The target is a DUF6979 family protein from Edwardsiella, possibly a single domain of it.

Target sequence: MGLYAKAALIAYDSLCSYSIEPLAAWQSAMEEVTENVSVQRKGCPRVTFLALVYGGYLKGIASHPYLWRVGVLHDRAIDGAKYLLENVECDAKKLGDYLGYNDKQGSYDILLMLMRSDILVYPSE

Starting minibinder: SEEIERIYEEAKARVRFLREILLRLLDDDDDDGDDDDAEYRFVSSQYKEASYYLIIVNRYRELQQNQ

Structure prediction before any mutation:
């Protein structure tokens, strides 16, 4: 299990257990999986996880209005989530082929782990 | 009670304040190798403490709202 996938599961569990802010859940999860501050601060996996949370793509977690800037990383995370929800037997190769870029910062691991764990859902509404 | 609602609003405001600072630190793309990890660690720690304090205050607030 990759470091970012593990962090996503820990952060998700925190969100289910507490009414904690999503950024706090993510940062705490990263602190549990690594002591490397530069890794803890990486933007691509953070934006991926937060996009799913605020978009309502995580089971049992209500969507929220986005409070900060939407960008390419956010859009890619949502596109990847939608693709996985419509292609339930998708693997990393198919996901990479669909999204059209190589992800070396763990965003695919987050998406795939959440899908495999039955956490990834379409938002209610 | 009115006091609990005020404490809750203050706790929310502190979390929001620290989040904005932390997001600026995280949004800095580490343009050199001497980025001050101490500032990040301090703000991150304060943000975490404030976030858990808010959870506690909210749970107490919810208990005050029982029938």

All structures and outcomes here come from computed predictions of the interface, not from measurements.

## Trial 1

With Arg19Val/Leu26Gln, predicted affinity falls sharply from that of the starting design, our initial reference. In the binder's first helix, Arg19 forms a salt bridge with target Glu21, and Leu26 rests against target Arg41 and Arg46. Valine cannot pair with an acid and glutamine is less hydrophobic than leucine, so either could be responsible. The variant cannot be placed reliably on the target.

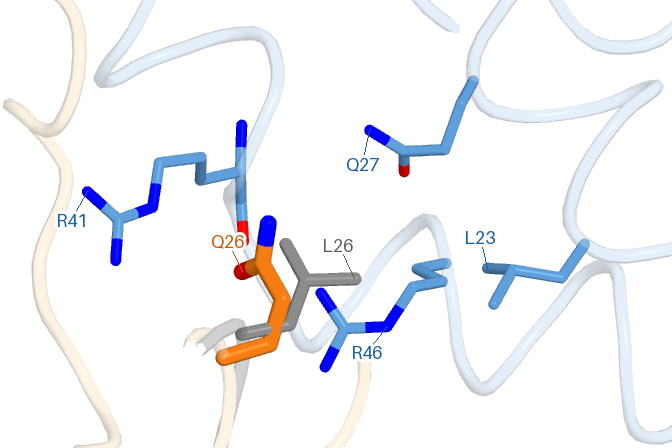
Leu26Gln, overlaid on the reference pose near target Arg41 and Arg46, with the old side chain gray, the new one orange and target residues blue. The close-ups each come from a single predicted structure, whose polar contacts are dashed; the discussion ignores those that don't recur across predictions.

## Trial 2

Arg19Met/Arg41Tyr is predicted to bind more weakly. Met19 gives up the salt bridge and only grazes target Leu23 and Tyr54, while Tyr41, in the second helix, meets target Val37 as the arginine did. Binder Asp27 gains a salt bridge to target Arg46, but binder Ser44 and Tyr47 lose hydrogen bonds to target Glu31 and Glu21, respectively. The polar losses may outweigh the gains.

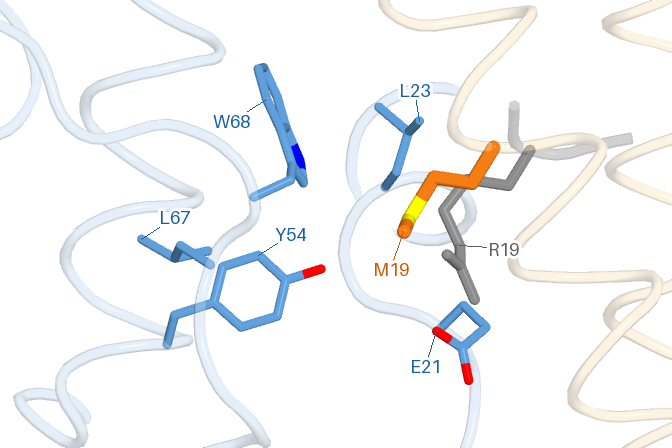
Arg19Met with target Glu21, Leu23 and Tyr54.

## Trial 3

Ile55Tyr leaves predicted affinity about level, and the reference stands. Binder Ile55 covers the target loop at Tyr18, Ser19 and Ile20, and tyrosine keeps Tyr18 and Ile20. Elsewhere some packing is gained and some hydrogen bonding lost. This site seems to accept a ring without rewarding it.

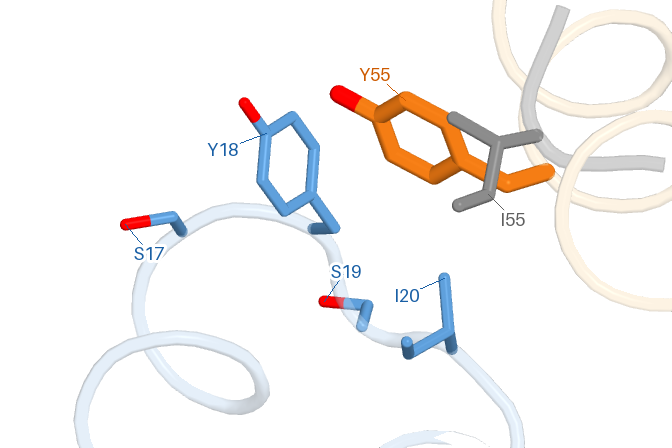
Ile55Tyr beside target Tyr18, Ser19 and Ile20.

## Trial 4

The predicted effect of Tyr47Trp is strongly negative. Binder Tyr47 lies against target Leu23 and Ala24 and hydrogen-bonds to Glu21 and the Ala24 backbone. Tryptophan is bulkier and lacks the hydroxyl, so it probably cannot reproduce that fit. No dependable binding mode emerges.

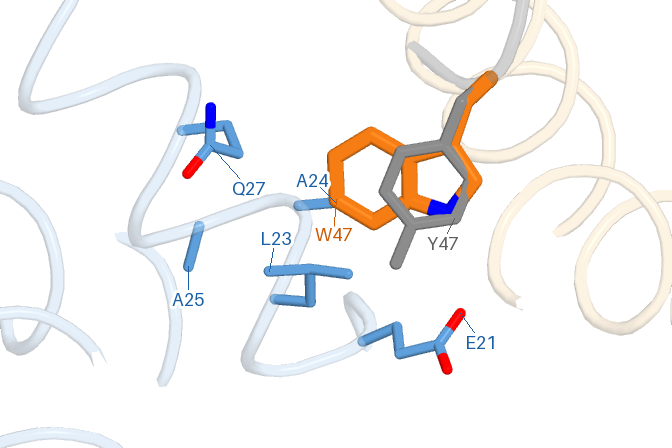
Tyr47Trp, overlaid on the reference pose near target Glu21, Leu23 and Ala24.

## Trial 5

Asp30Asn/Arg59Phe makes no appreciable difference to predicted affinity and is not kept. Binder loop position 30 has no lasting contact with either side chain. Binder Arg59 only brushes target Ser17 and Tyr18, so there appears to be little to lose when phenylalanine fails to engage them.

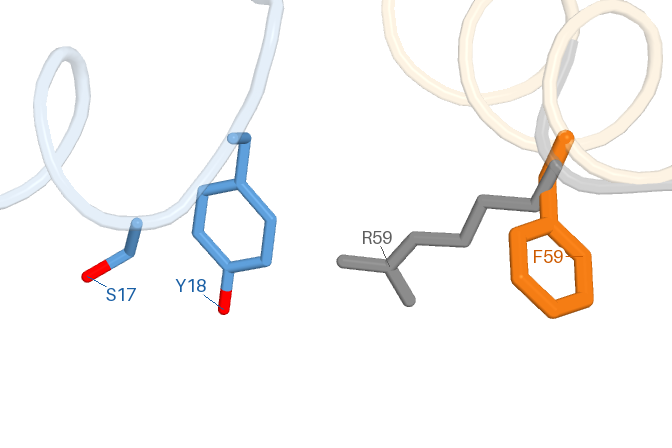
Arg59Phe near target Ser17 and Tyr18.

## Trial 6

Arg19Ile/Leu25Val/Lys48Glu/Ser51Gly is predicted to bind far more weakly, with no credible complex. The binder loses the charges that pair Arg19 with target Glu21 and Lys48 with target Glu31, and Glu48 could repel the latter. Valine and glycine also favor helices less, which might disturb the backbone hydrogen bond from binder position 25 to target Arg41. These effects cannot be separated.

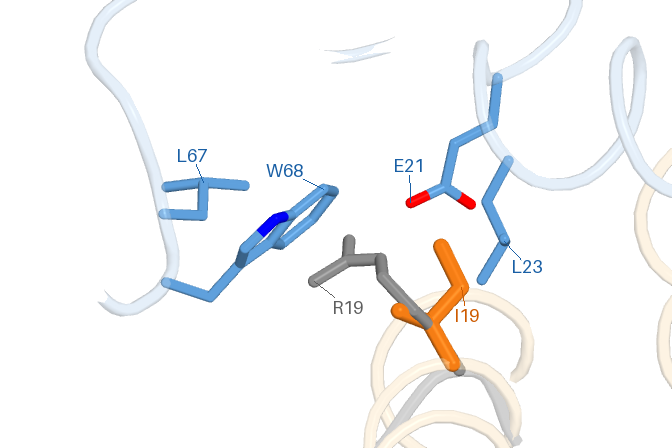
Arg19Ile, overlaid on the reference pose near target Glu21, Leu67 and Trp68.

## Trial 7

Predicted affinity rises with Ser44Asn, which becomes the reference. Binder Ser44 hydrogen-bonds to target Glu31, whereas asparagine bonds to both Glu31 and Gln27. Binder Lys48 also settles against that glutamate. The longer amide, able to donate and accept hydrogen bonds, likely spans this polar face of the target helix better than a short hydroxyl.

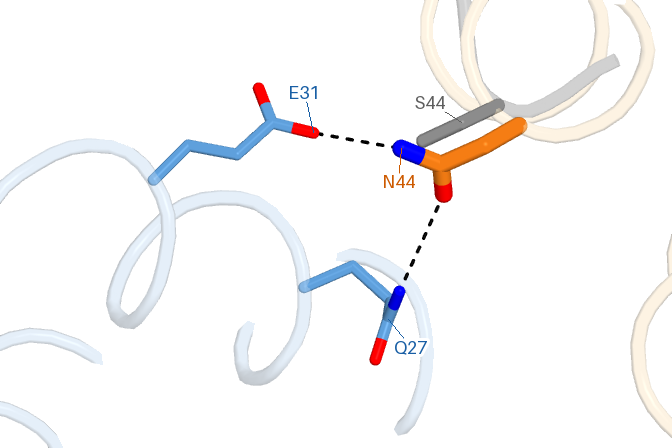
Ser44Asn with target Gln27 and Glu31.

## Trial 8

For Leu22Ile/Leu26Glu/Asn44Lys/Tyr47Phe, the predicted effect is large and negative. Binder Leu22 has only a glancing contact with target Leu23, but the other substitutions remove Leu26's hydrophobic side chain, Asn44's amide and Tyr47's hydroxyl. Glutamate and lysine look complementary to the nearby target charges, yet the variant's placement is uncertain. Any of these changes could contribute.

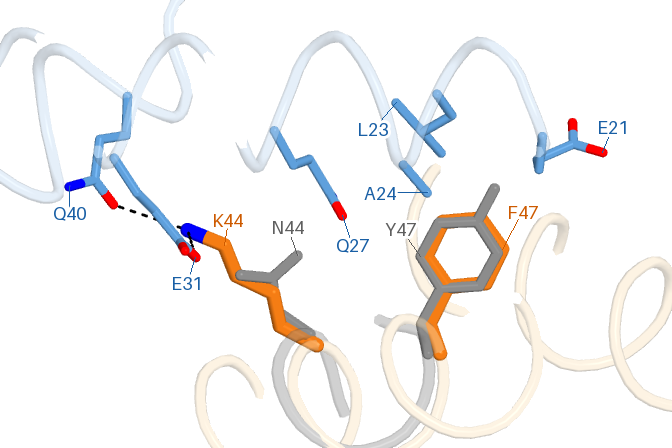
Tyr47Phe and Asn44Lys with target Glu21, Ala24, Gln27 and Glu31.

## Trial 9

Tyr47Ile makes predicted affinity fall steeply. Isoleucine has neither a flat ring to lay against target Glu21, Leu23 and Ala24 nor a hydroxyl for hydrogen bonding, and the model finds no convincing pose. Taken with the tryptophan result, this suggests that the site needs tyrosine's particular shape and polarity.

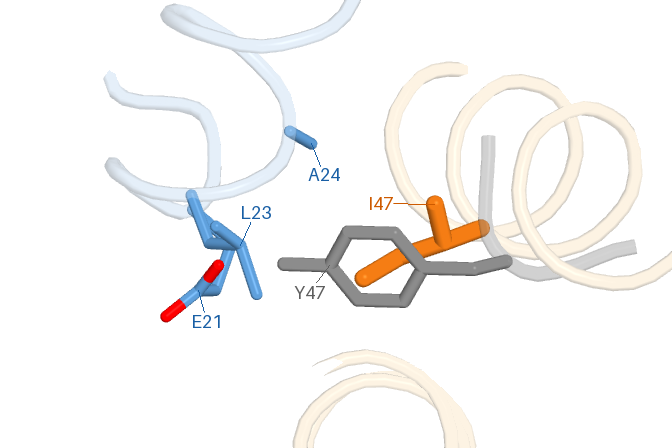
Tyr47Ile near target Glu21, Leu23 and Ala24.

## Trial 10

Arg24Glu/Tyr52Phe is predicted to bind more weakly than the reference. Binder position 24 makes no consistent contact before or after, and Phe52 sits against target Ile20 just as Tyr52 does. The contacts do not explain the drop.

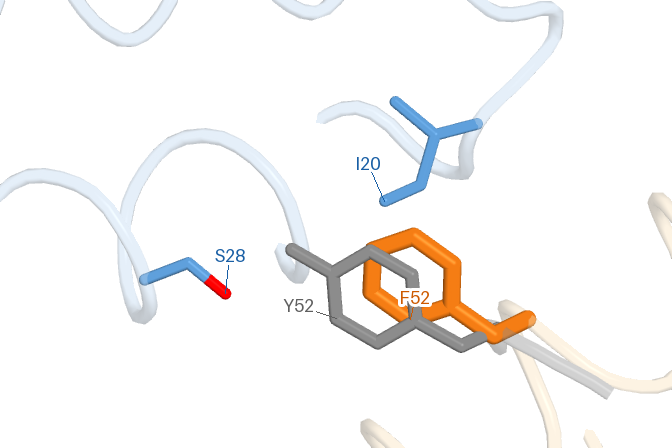
Tyr52Phe with target Ile20 and Ser28.

## Trial 11

Predicted affinity falls a long way with Leu26Ile/Asp37Phe/Ser51His/Ile55Leu, leaving no trustworthy pose. Binder Asp37 loses the charge that pairs with target Arg41, and histidine adds bulk where Ser51 skims target Ala24. The leucine and isoleucine swaps alter side-chain branching against the target's arginines and its Tyr18 to Ile20 loop. No single cause can be picked out.

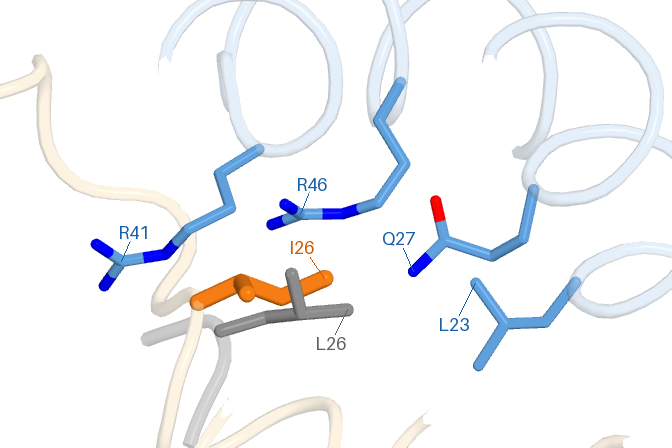
Leu26Ile near target Arg41 and Arg46.

## Trial 12

Arg19Val/Leu26Ala/Asp27Tyr/Tyr40Glu has a strongly negative predicted effect. Binder Tyr40 hydrogen-bonds to target Gln27 while lying against Val37 and Arg41, a surface that glutamate would probably cover poorly. The binder also gives up Arg19's salt bridge, most of Leu26's side chain and the acid at position 27, near target Arg46. With so much altered, the blame for the unresolved pose is unclear.

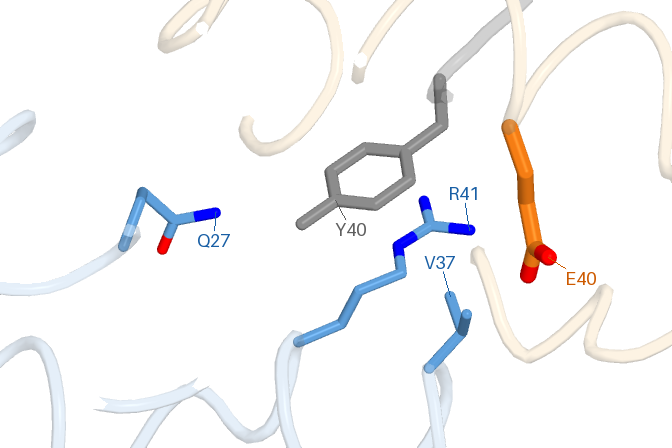
Tyr40Glu, overlaid on the reference pose near target Gln27, Val37 and Arg41.

## Trial 13

Asp28Gln/Asp36Ser is predicted to bind more tightly, and both substitutions join the reference. Binder loop position 28 still only grazes target Arg41, and position 36 has no persistent contact either way. Direct contacts offer no explanation, though thinning out this very acidic stretch might ease repulsion within the binder.

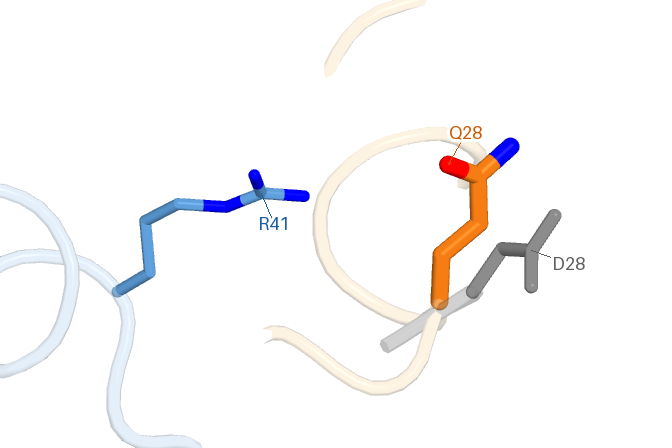
Asp28Gln near target Arg41.

## Trial 14

With Glu62Gln, predicted affinity is essentially unchanged, so the reference keeps glutamate. This position lies toward the end of the binder's second helix, and neither side chain engages the target, which probably explains why its charge matters little.

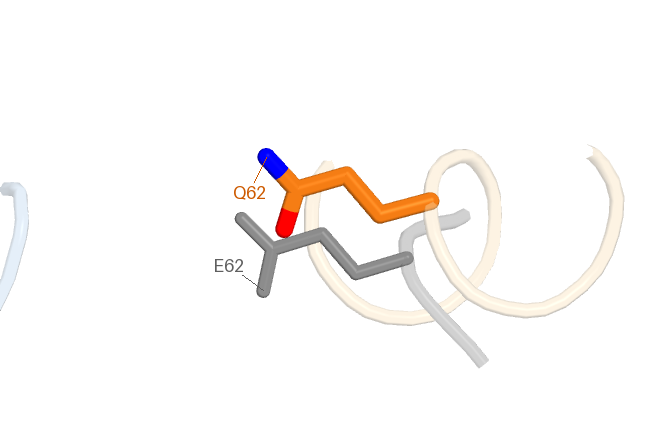
Glu62Gln, with no target residue close enough to draw.

## Trial 15

Arg19Glu/Leu26Phe/Asp35Arg/Arg59Lys is predicted to bind much more weakly, and its position on the target is unclear. Binder Arg19, now touching target Leu67 as well as pairing with Glu21, becomes an acid that could repel that glutamate. Phe26 may also fit poorly against the target's arginines. Binder positions 35 and 59 have little or no contact in the reference, making them less obvious suspects.

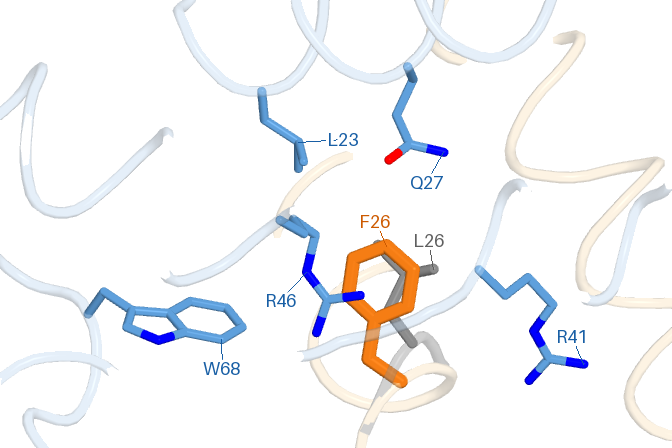
Leu26Phe with target Arg41, Arg46 and Trp68.

## Trial 16

The predicted effect of Ile7Glu/Leu23Met/Asp37Val/Arg41Lys is positive, making this the new reference. Binder Met23 reaches target Leu23 and Trp68, whereas the leucine it replaces had come to touch only Leu23. A flexible hydrophobic chain plausibly suits that patch, but the gain belongs to the whole set. Binder Lys41 lightly contacts target Val37. Binder positions 7 and 37 make no regular contact, Asp37's salt bridge having already lapsed.

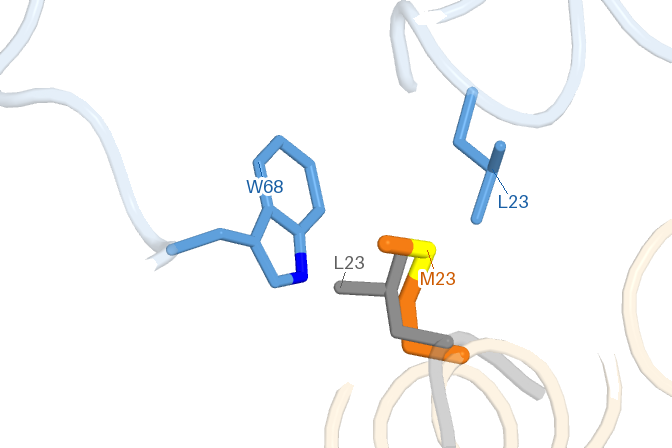
Leu23Met with target Leu23 and Trp68.

## Trial 17

Under Met23Trp/Gln28Lys/Lys41Ile/Tyr47Ile, predicted affinity falls heavily and no reliable complex forms in the model. Tyr47Ile was very damaging alone and could account for this. Binder Trp23 might also crowd target Leu23 and Trp68, but neither it nor the changes at the marginal contacts, binder positions 28 and 41, can be judged separately.

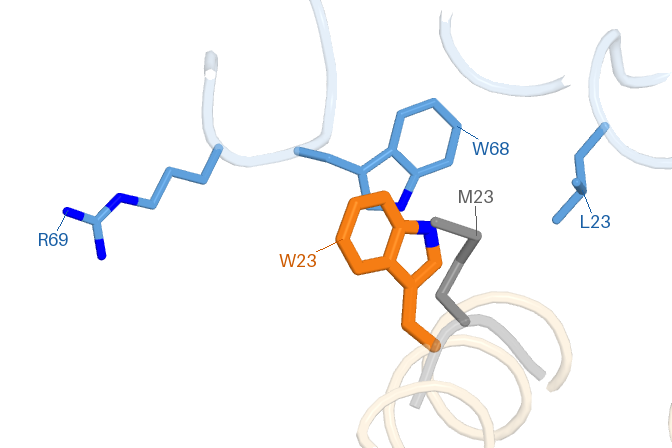
Met23Trp, overlaid on the reference pose near target Leu23 and Trp68.

## Trial 18

Leu26Ser/Lys41His/Tyr47Phe/Arg59Glu is predicted to bind far more weakly, without a well-defined pose. Binder Ser26 offers little surface to the target's arginines, and Phe47 lacks tyrosine's hydrogen-bonding hydroxyl. Both are plausible causes, though the binder also changes Lys41, near target Val37, and Arg59, which now lies against target Tyr18.

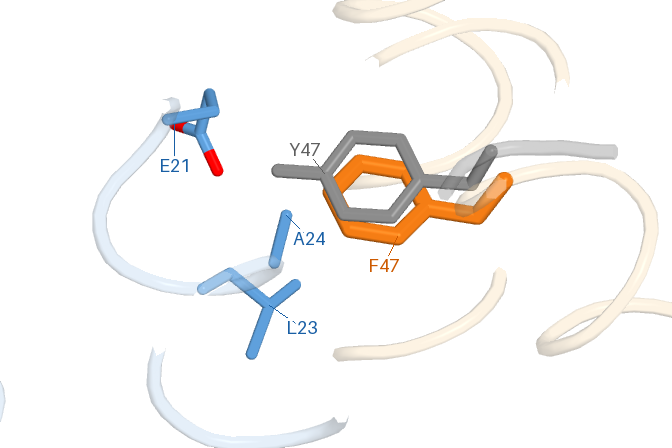
Tyr47Phe with target Glu21, Leu23 and Ala24.

## What the predictions favor

The best design comes from trial 16 and carries Ile7Glu/Leu23Met/Asp28Gln/Asp36Ser/Asp37Val/Arg41Lys/Ser44Asn. Its interface is modelled with confidence, and its predicted affinity is far above that of the start.

Final sequence: SEEIEREYEEAKARVRFLREILMRLLDQDDDDGDDSVAEYKFVNSQYKEASYYLIIVNRYRELQQNQ

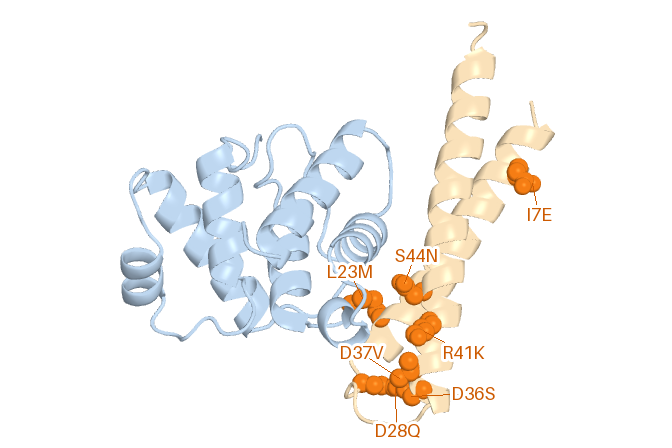
The whole final complex, with the target pale blue, the binder pale orange and side chains that differ from the start as orange spheres.

The predictions most clearly favor two binder residues: Tyr47, whose ring and hydroxyl fit around target Glu21, Leu23 and Ala24, and Asn44, whose amide bridges target Gln27 and Glu31. Both are supported by single substitutions.

They also favor positive side chains at binder positions 19 and 48, opposite target Glu21 and Glu31, along with Leu26 and Tyr40 against the surface around target Arg41. Every variant that changes one of these fares worse, though always with other substitutions present. Hydrophobic contacts complete the interface, with binder Met23 against target Leu23 and Trp68, and binder Tyr52 and Ile55 along the target's Tyr18 to Ile20 loop. Position 55 also tolerates tyrosine.

On this modelled evidence, avoid replacing binder Tyr47, placing acids opposite the target's glutamates, or assuming that a similar hydrophobic residue can stand in for binder Leu26.